# Substitutions in a nanobody against a bacterial plasmid stabilization protein

The surface this nanobody covers on its target, a bacterial plasmid stabilization protein, runs from the N-terminal strand across neighbouring helices to a strand near the C-terminus. It mixes hydrophobic side chains with lysines and other polar groups. All structures and binding outcomes here come from prediction, and none has been measured.

Target sequence: MYSLKIHKEALKFIQSRSVSEKKIIKTKLNLLTENPFTHPRLDIKKMKGEEGVFRLRSGKIRIIYQVKESELLILVITAGFRGDIYKK

Starting nanobody: EVQLVESGGGLVQAGGSLGLSCSASGLTFDDRYMGWYRQAPGKQREFVARIIGDFFTQYADTVKGRFTISRDNAKNTVYLQMNSLKPEDTAVYYCSSSEFKSPDYWGQGTLVTVSS

The predicted pose of the binder on its target:
């Protein structure tokens, strides 16, 4: 089972979602800790040009994360709506 | 500096319930990764539960369905509700806190003894 860490800005975005949206995100993040690369119930895409970086889709929300396999660690880097997920 | 103080430990019969709390000071509590670990005599410290923000919780398989972690940001306190306790839950329970890139902070622990 992977450990999960969430960057401050991604955490702020997720916490500002509705109770029902947060419940869905919680369920999907728990599934990620079982297998961060693939799951039948998760919409995961590997990010081009970045080793170990993936995108989880949850409706209009995108969560970008990095997997550190040797540490059994998932780092959630950013979270946002489709048009806003790129950031500085 | 950061201080974590656990309380609520004690002796309880198997099948019983016990609530632990951990008061935190010297940190910005709302964003913290808060967690509970335990160490039985002669064993290594093991993960029990963690809470990130106000939405994400994770549990060790051995306690899923029996233990619940929660937090009260107004009181800078994290809780561990332990139900359906078993003798193998006997341990010193430690509160922990961390940030994205910070090292973990630990409390001094509170002893929970579950008698058969």
């Amino acid at each position: 089972m992977y450990s999960l860490k969430i960057h401050k800005e991604a955490l702020k975005f997720i916490q500002s979602r509705s109770v029902s949206e947060k419940k869905i995100i919680k369920t999907k993040l728990n599934l990620l800790t079982e297998n961060p690369f693939t799951h039948p119930r998760l919409d995961i895409k590997k990010m081009k040009g970045e080793e170990g970086v993936f995108r989880l889709r949850s409706g209009k929300i995108r969560i970008i994360y990095q997997v550190k396999e040797s540490e059994l660690l998932i780092l959630v880097i950013t979270a946002g709506f489709r048009g806003d997920i790129y950031k500085k | 500096e950061v201080q974590l103080v656990e309380s609520g430990g004690g002796l309880v019969q198997a099948g019983g319930s016990l609530g632990l709390s951990c008061s935190a000071s010297g940190l910005t509590f709302d964003d913290r990764y808060m967690g509970w670990y335990r160490q039985a005599p002669g064993k290594q410290r093991e993960f029990v539960a963690r809470i990130i923000g106000d939405f994400f919780t994770q549990y060790a398989d051995t306690v899923k369905g029996r233990f619940t972690i929660s937090r009260d940001n107004a009181k800078n306190t994290v809780y561990l509700q332990m139900n359906s306790l078993k003798p193998e839950d006997t341990a010193v329970y430690y509160c922990s806190s961390s940030e994205f890139k910070s090292p973990d902070y630990w409390g001094q622990g509170t002893l929970v003894t579950v008698s058969s």

Numbering is sequential along each chain, not by an antibody scheme. The binder approaches mainly through its CDR2 loop, with help from CDR1 and CDR3. Each variant makes one substitution in the best design so far.

## Glutamine 58 to tyrosine

The binder's Gln58, in CDR2, rests against the target's Met1 and hydrogen-bonds to the Tyr2 backbone. With tyrosine, predicted binding is comparable to the starting design's, which stays in place. Tyr58 bonds to the target's Leu4 backbone instead, and nearby contacts reshuffle. One backbone bond seems to replace another.

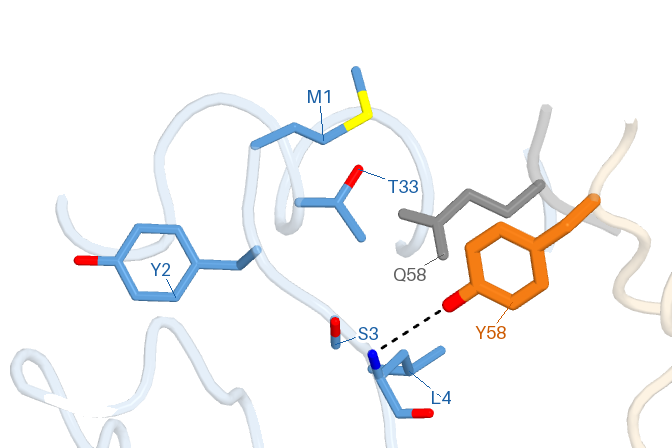
Glutamine 58 to tyrosine near the target's Met1, Tyr2 and Leu4, with the old side chain gray, the new one orange and target residues blue. Only one of the repeated predictions is pictured each time, with dashes for its possible hydrogen bonds; the text counts only contacts that most of the models share.

## Threonine 57 to isoleucine

Thr57, also in CDR2, hydrogen-bonds to the target's Lys26. The isoleucine variant is predicted to bind more weakly than the starting design. It has no reliable placement on the target, perhaps because isoleucine lacks a hydroxyl to offer the lysine.

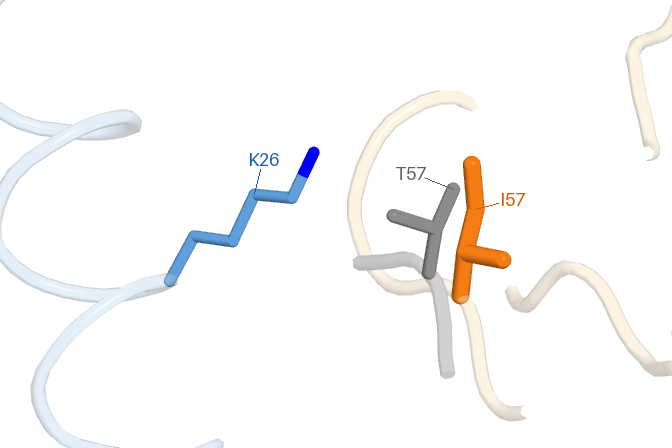
Threonine 57 to isoleucine beside the target's Lys26.

## Threonine 57 to valine

Valine matches the shape of Thr57, the partner of the target's Lys26, with a methyl replacing the hydroxyl. Swap it in and the nanobody ends up a weaker predicted binder. The pose is again uncertain. Together, the two variants point to the missing hydroxyl more than to bulk.

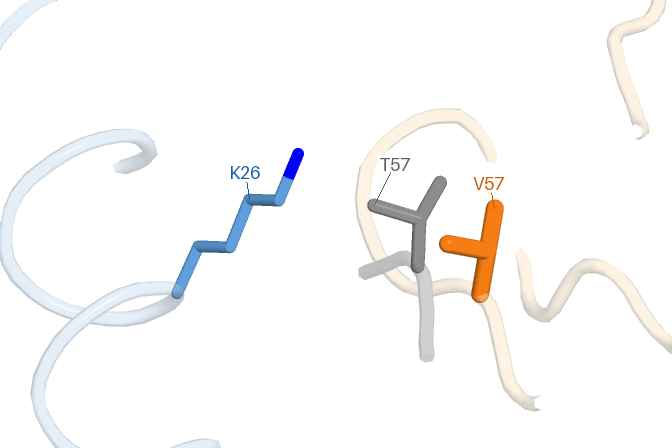
Threonine 57 to valine beside the target's Lys26.

## Glycine 53 to isoleucine

Gly53, in CDR2, only grazes the target's Leu11 and Gln15. With isoleucine, the modelled interface becomes weaker, and no convincing complex emerges. A branched side chain may crowd the helix or restrict a turn that needs glycine's flexibility.

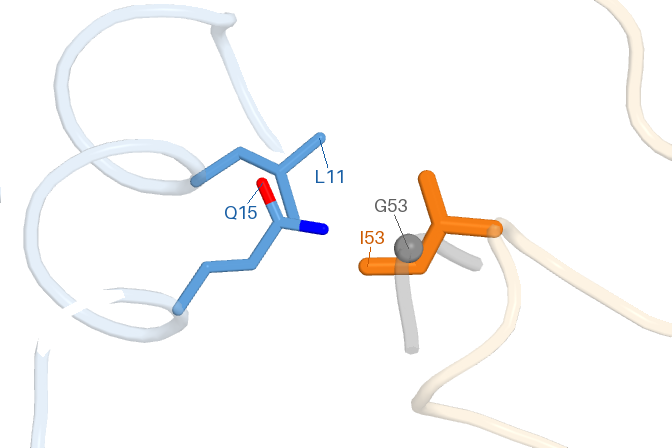
Glycine 53 to isoleucine near the target's Leu11 and Gln15.

## Arginine 32 to histidine

Arg32, in CDR1, has no consistent contact with the target. The prediction for histidine suggests better binding, and this variant becomes the best design so far. His32 makes no lasting contact either, so contacts do not explain the gain. Shedding positive charge opposite a lysine-rich surface is one possibility.

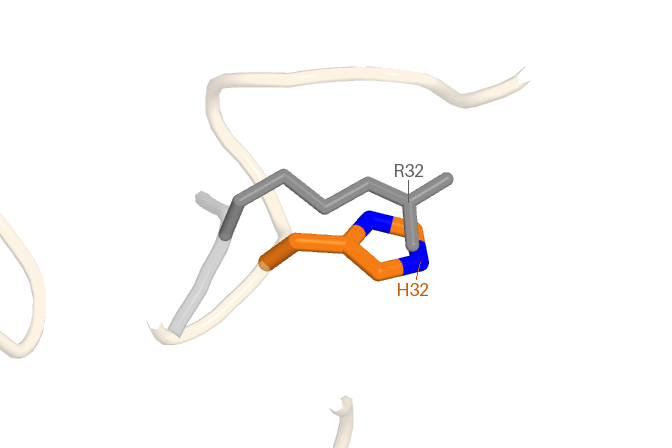
Arginine 32 to histidine, with no target residue close enough to draw.

## Phenylalanine 55 to leucine

Phe55, in CDR2, nestles among the target's Ile6, Leu11, Ile14, Lys22, Lys26 and Leu29. Against the best design so far, the leucine variant ranks far lower for predicted binding. Its position on the target is unresolved. Leucine is hydrophobic too, but probably too small to span this pocket of aliphatic residues and lysine stems.

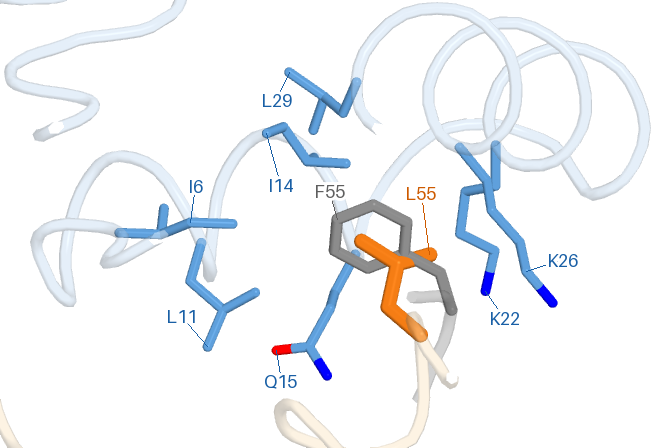
Phenylalanine 55 to leucine among the target's Ile6, Leu11, Ile14, Lys22, Lys26 and Leu29.

## Tyrosine 33 to aspartate

Tyr33, in CDR1, lies against the target's Lys5 and Ile6 and hydrogen-bonds to the Ile6 backbone. With aspartate, the binder is a far stronger predicted hit and becomes the best design so far. Asp33 merely brushes the target's Leu4, Lys5 and Ile6, forming no salt bridge. Despite its contacts, the ring may have kept the binder from settling against this strand.

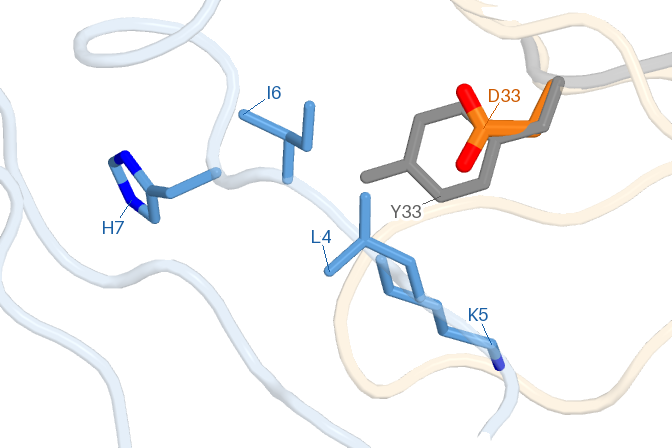
Tyrosine 33 to aspartate beside the target's Leu4, Lys5, Ile6 and His7.

## Aspartate 31 to valine

Asp31, in CDR1, makes glancing contact with the target's Lys8. The valine variant's computed binding is weaker than that of the best design so far. Val31 finds no steady partner. The substitution plausibly gives up a loose attraction to the lysine and leaves a hydrophobic group exposed.

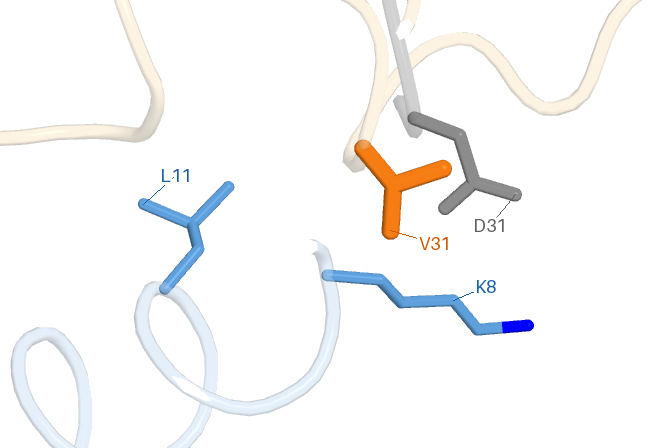
Aspartate 31 to valine near the target's Lys8 and Leu11.

## Phenylalanine 56 to isoleucine

Phe56, in CDR2, presses against the target's Leu4, Lys26, Leu29 and Asn30. Put isoleucine there and predicted binding falls sharply. Ile56 only skims the target, and the binder's Asp54 loses its salt bridge to the target's Lys22. New contacts from Phe55 and Gln58 do not appear to compensate. The ring's reach likely helps seat the whole loop.

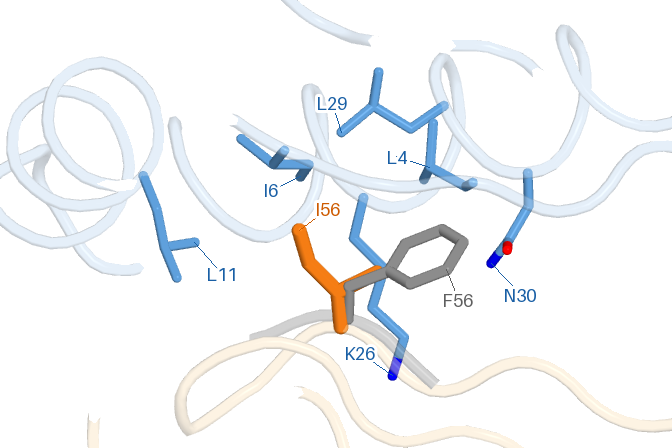
Phenylalanine 56 to isoleucine near the target's Leu4, Lys26, Leu29 and Asn30.

## Phenylalanine 100 to asparagine

Phe100, in CDR3, covers the target's Lys5, Ile6, His7, Leu75 and Val76. With asparagine, the interface is expected to become much weaker. The model offers no dependable pose. A small polar amide is probably a poor cover for this largely nonpolar patch of strands.

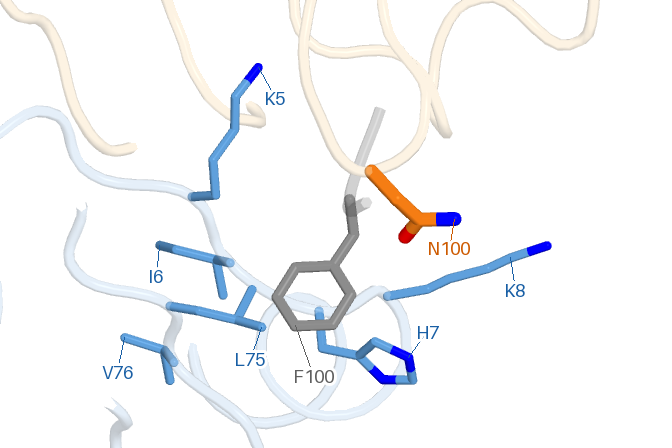
Phenylalanine 100 to asparagine near the target's Lys5, Ile6, His7, Leu75 and Val76.

## Phenylalanine 55 to glycine

Glycine removes the side chain that Phe55 inserts among the target's Ile6, Leu11, Ile14, Lys22, Lys26 and Leu29. The computation suggests far poorer binding, with no trustworthy placement. As with leucine, the likely cause is an underfilled pocket.

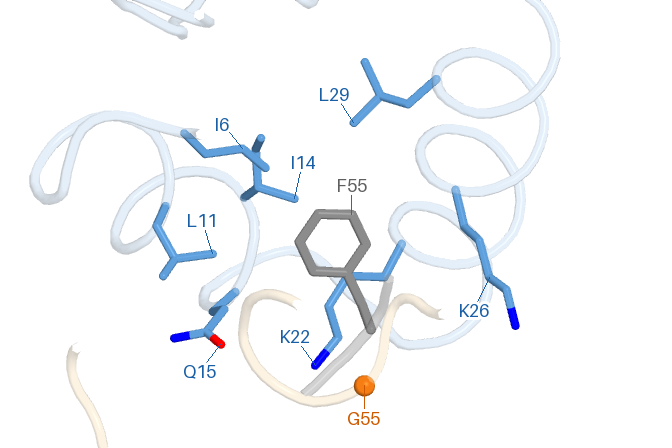
Phenylalanine 55 to glycine, laid onto the earlier design's pose, among the target's Ile6, Leu11, Ile14, Lys22, Lys26 and Leu29.

## Tyrosine 59 to phenylalanine

Tyr59, at the end of CDR2, just reaches the target's Met1. Compared with the best design so far, the phenylalanine variant ranks much lower for predicted binding. Phe59 keeps that faint contact, but the binder's Asp54 loses its hold on the target's Gln15 and Lys22. The local contacts do not explain this; the hydroxyl may support the loop from within the nanobody.

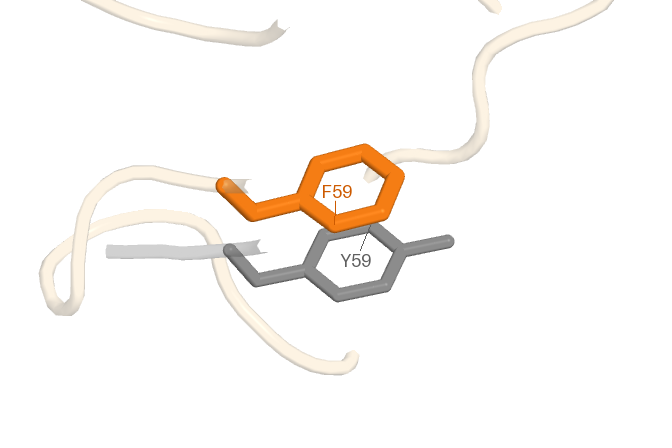
Tyrosine 59 to phenylalanine, with no target residue close enough to draw.

## Aspartate 33 to serine

The binder's Asp33 sits lightly against the target's Leu4, Lys5 and Ile6. With serine, the binder is a stronger predicted hit, and the substitution is carried forward. Ser33 has no persistent target contact. Since predictions improve from tyrosine to aspartate to serine, small size seems to matter more here than negative charge.

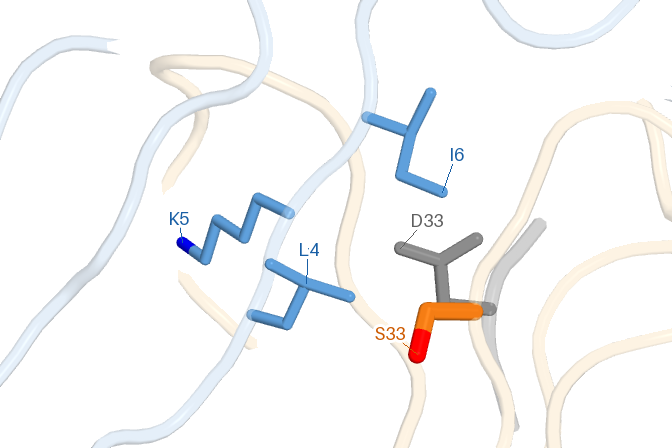
Aspartate 33 to serine beside the target's Leu4, Lys5 and Ile6.

## Arginine 50 to tyrosine

Arg50, at the base of CDR2, leans on the target's Ser3. Modelled binding of the tyrosine variant is weaker than that of the best design so far. Tyr50 gains a hydrogen bond to the target's Leu4 backbone, but Ile52 leaves the target's Leu11 and Gln58 loses its bond to the Tyr2 backbone. The rigid ring may displace its neighbours.

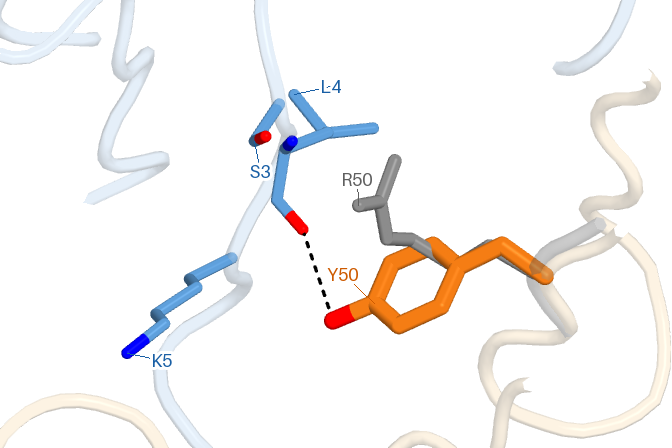
Arginine 50 to tyrosine beside the target's Ser3, Leu4 and Lys5.

## Glutamine 58 to phenylalanine

Gln58 now contacts the target's Met1 and hydrogen-bonds to both Thr33 and the Tyr2 backbone. Swap in phenylalanine and the result is a weaker predicted binder. The ring lies against the target's Leu4, Leu29, Asn30 and Thr33, while the binder's Asp54 loses its salt bridge. Tyrosine was tolerated, though in an earlier design, so a side chain able to hydrogen-bond may be what counts.

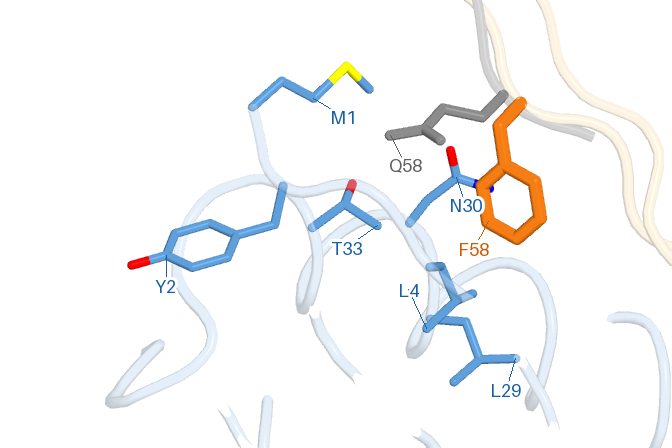
Glutamine 58 to phenylalanine near the target's Met1, Tyr2, Leu4, Leu29, Asn30 and Thr33.

## Isoleucine 52 to proline

Ile52, in CDR2, fits against the target's Leu4, Ile6 and Leu11. With proline, the predicted interface becomes far weaker. Pro52 reaches only Ile6, and Asp54 parts from the target's Gln15 and Lys22. Proline probably both covers less hydrophobic surface and distorts the loop.

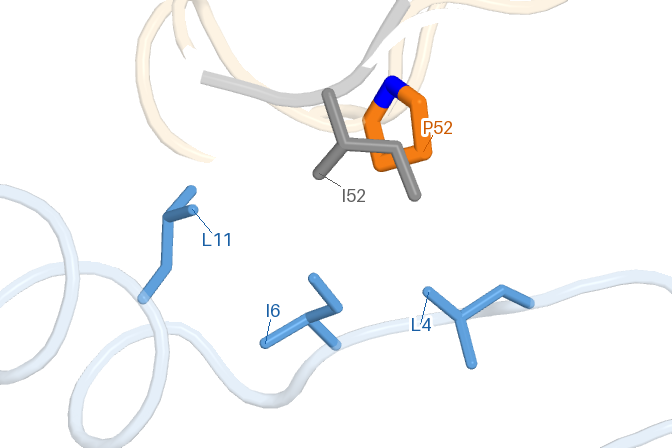
Isoleucine 52 to proline beside the target's Leu4, Ile6 and Leu11.

## What this target wants from a binder

The best design overall carries arginine 32 to histidine and tyrosine 33 to serine, the latter by way of aspartate. Its modelled interface is confident, and its predicted binding is far better than the starting design's.

Final nanobody: EVQLVESGGGLVQAGGSLGLSCSASGLTFDDHSMGWYRQAPGKQREFVARIIGDFFTQYADTVKGRFTISRDNAKNTVYLQMNSLKPEDTAVYYCSSSEFKSPDYWGQGTLVTVSS

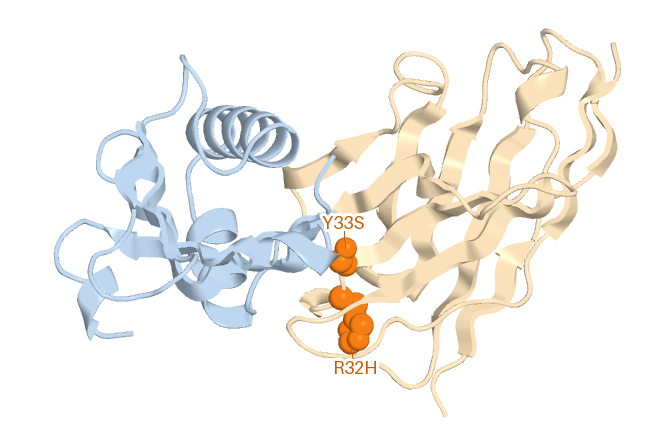
The final complex, with the target pale blue, the binder pale orange and side chains that differ from the start as orange spheres.

The predictions favor a hydrophobic core on the binder: aromatic rings at 55 and 56, facing the target's helices and first strand, Ile52 beside them, and another ring at 100 over the strands.

Around that core they favor polar partners: a hydroxyl at 57 for the target's Lys26, a hydrogen-bonding side chain at 58, and retention of Asp31, Arg50 and Tyr59. The binder's Asp54 is never substituted, but each variant seen to lose its salt bridge to the target's Lys22 is predicted to bind more weakly. In CDR1, histidine at 32 and a small residue at 33 fare best, though neither steadily touches the target.

The predictions argue against shrinking the core rings, bulk at 33 or 53, proline at 52, and trading polar groups for purely hydrophobic ones, even where that adds contacts.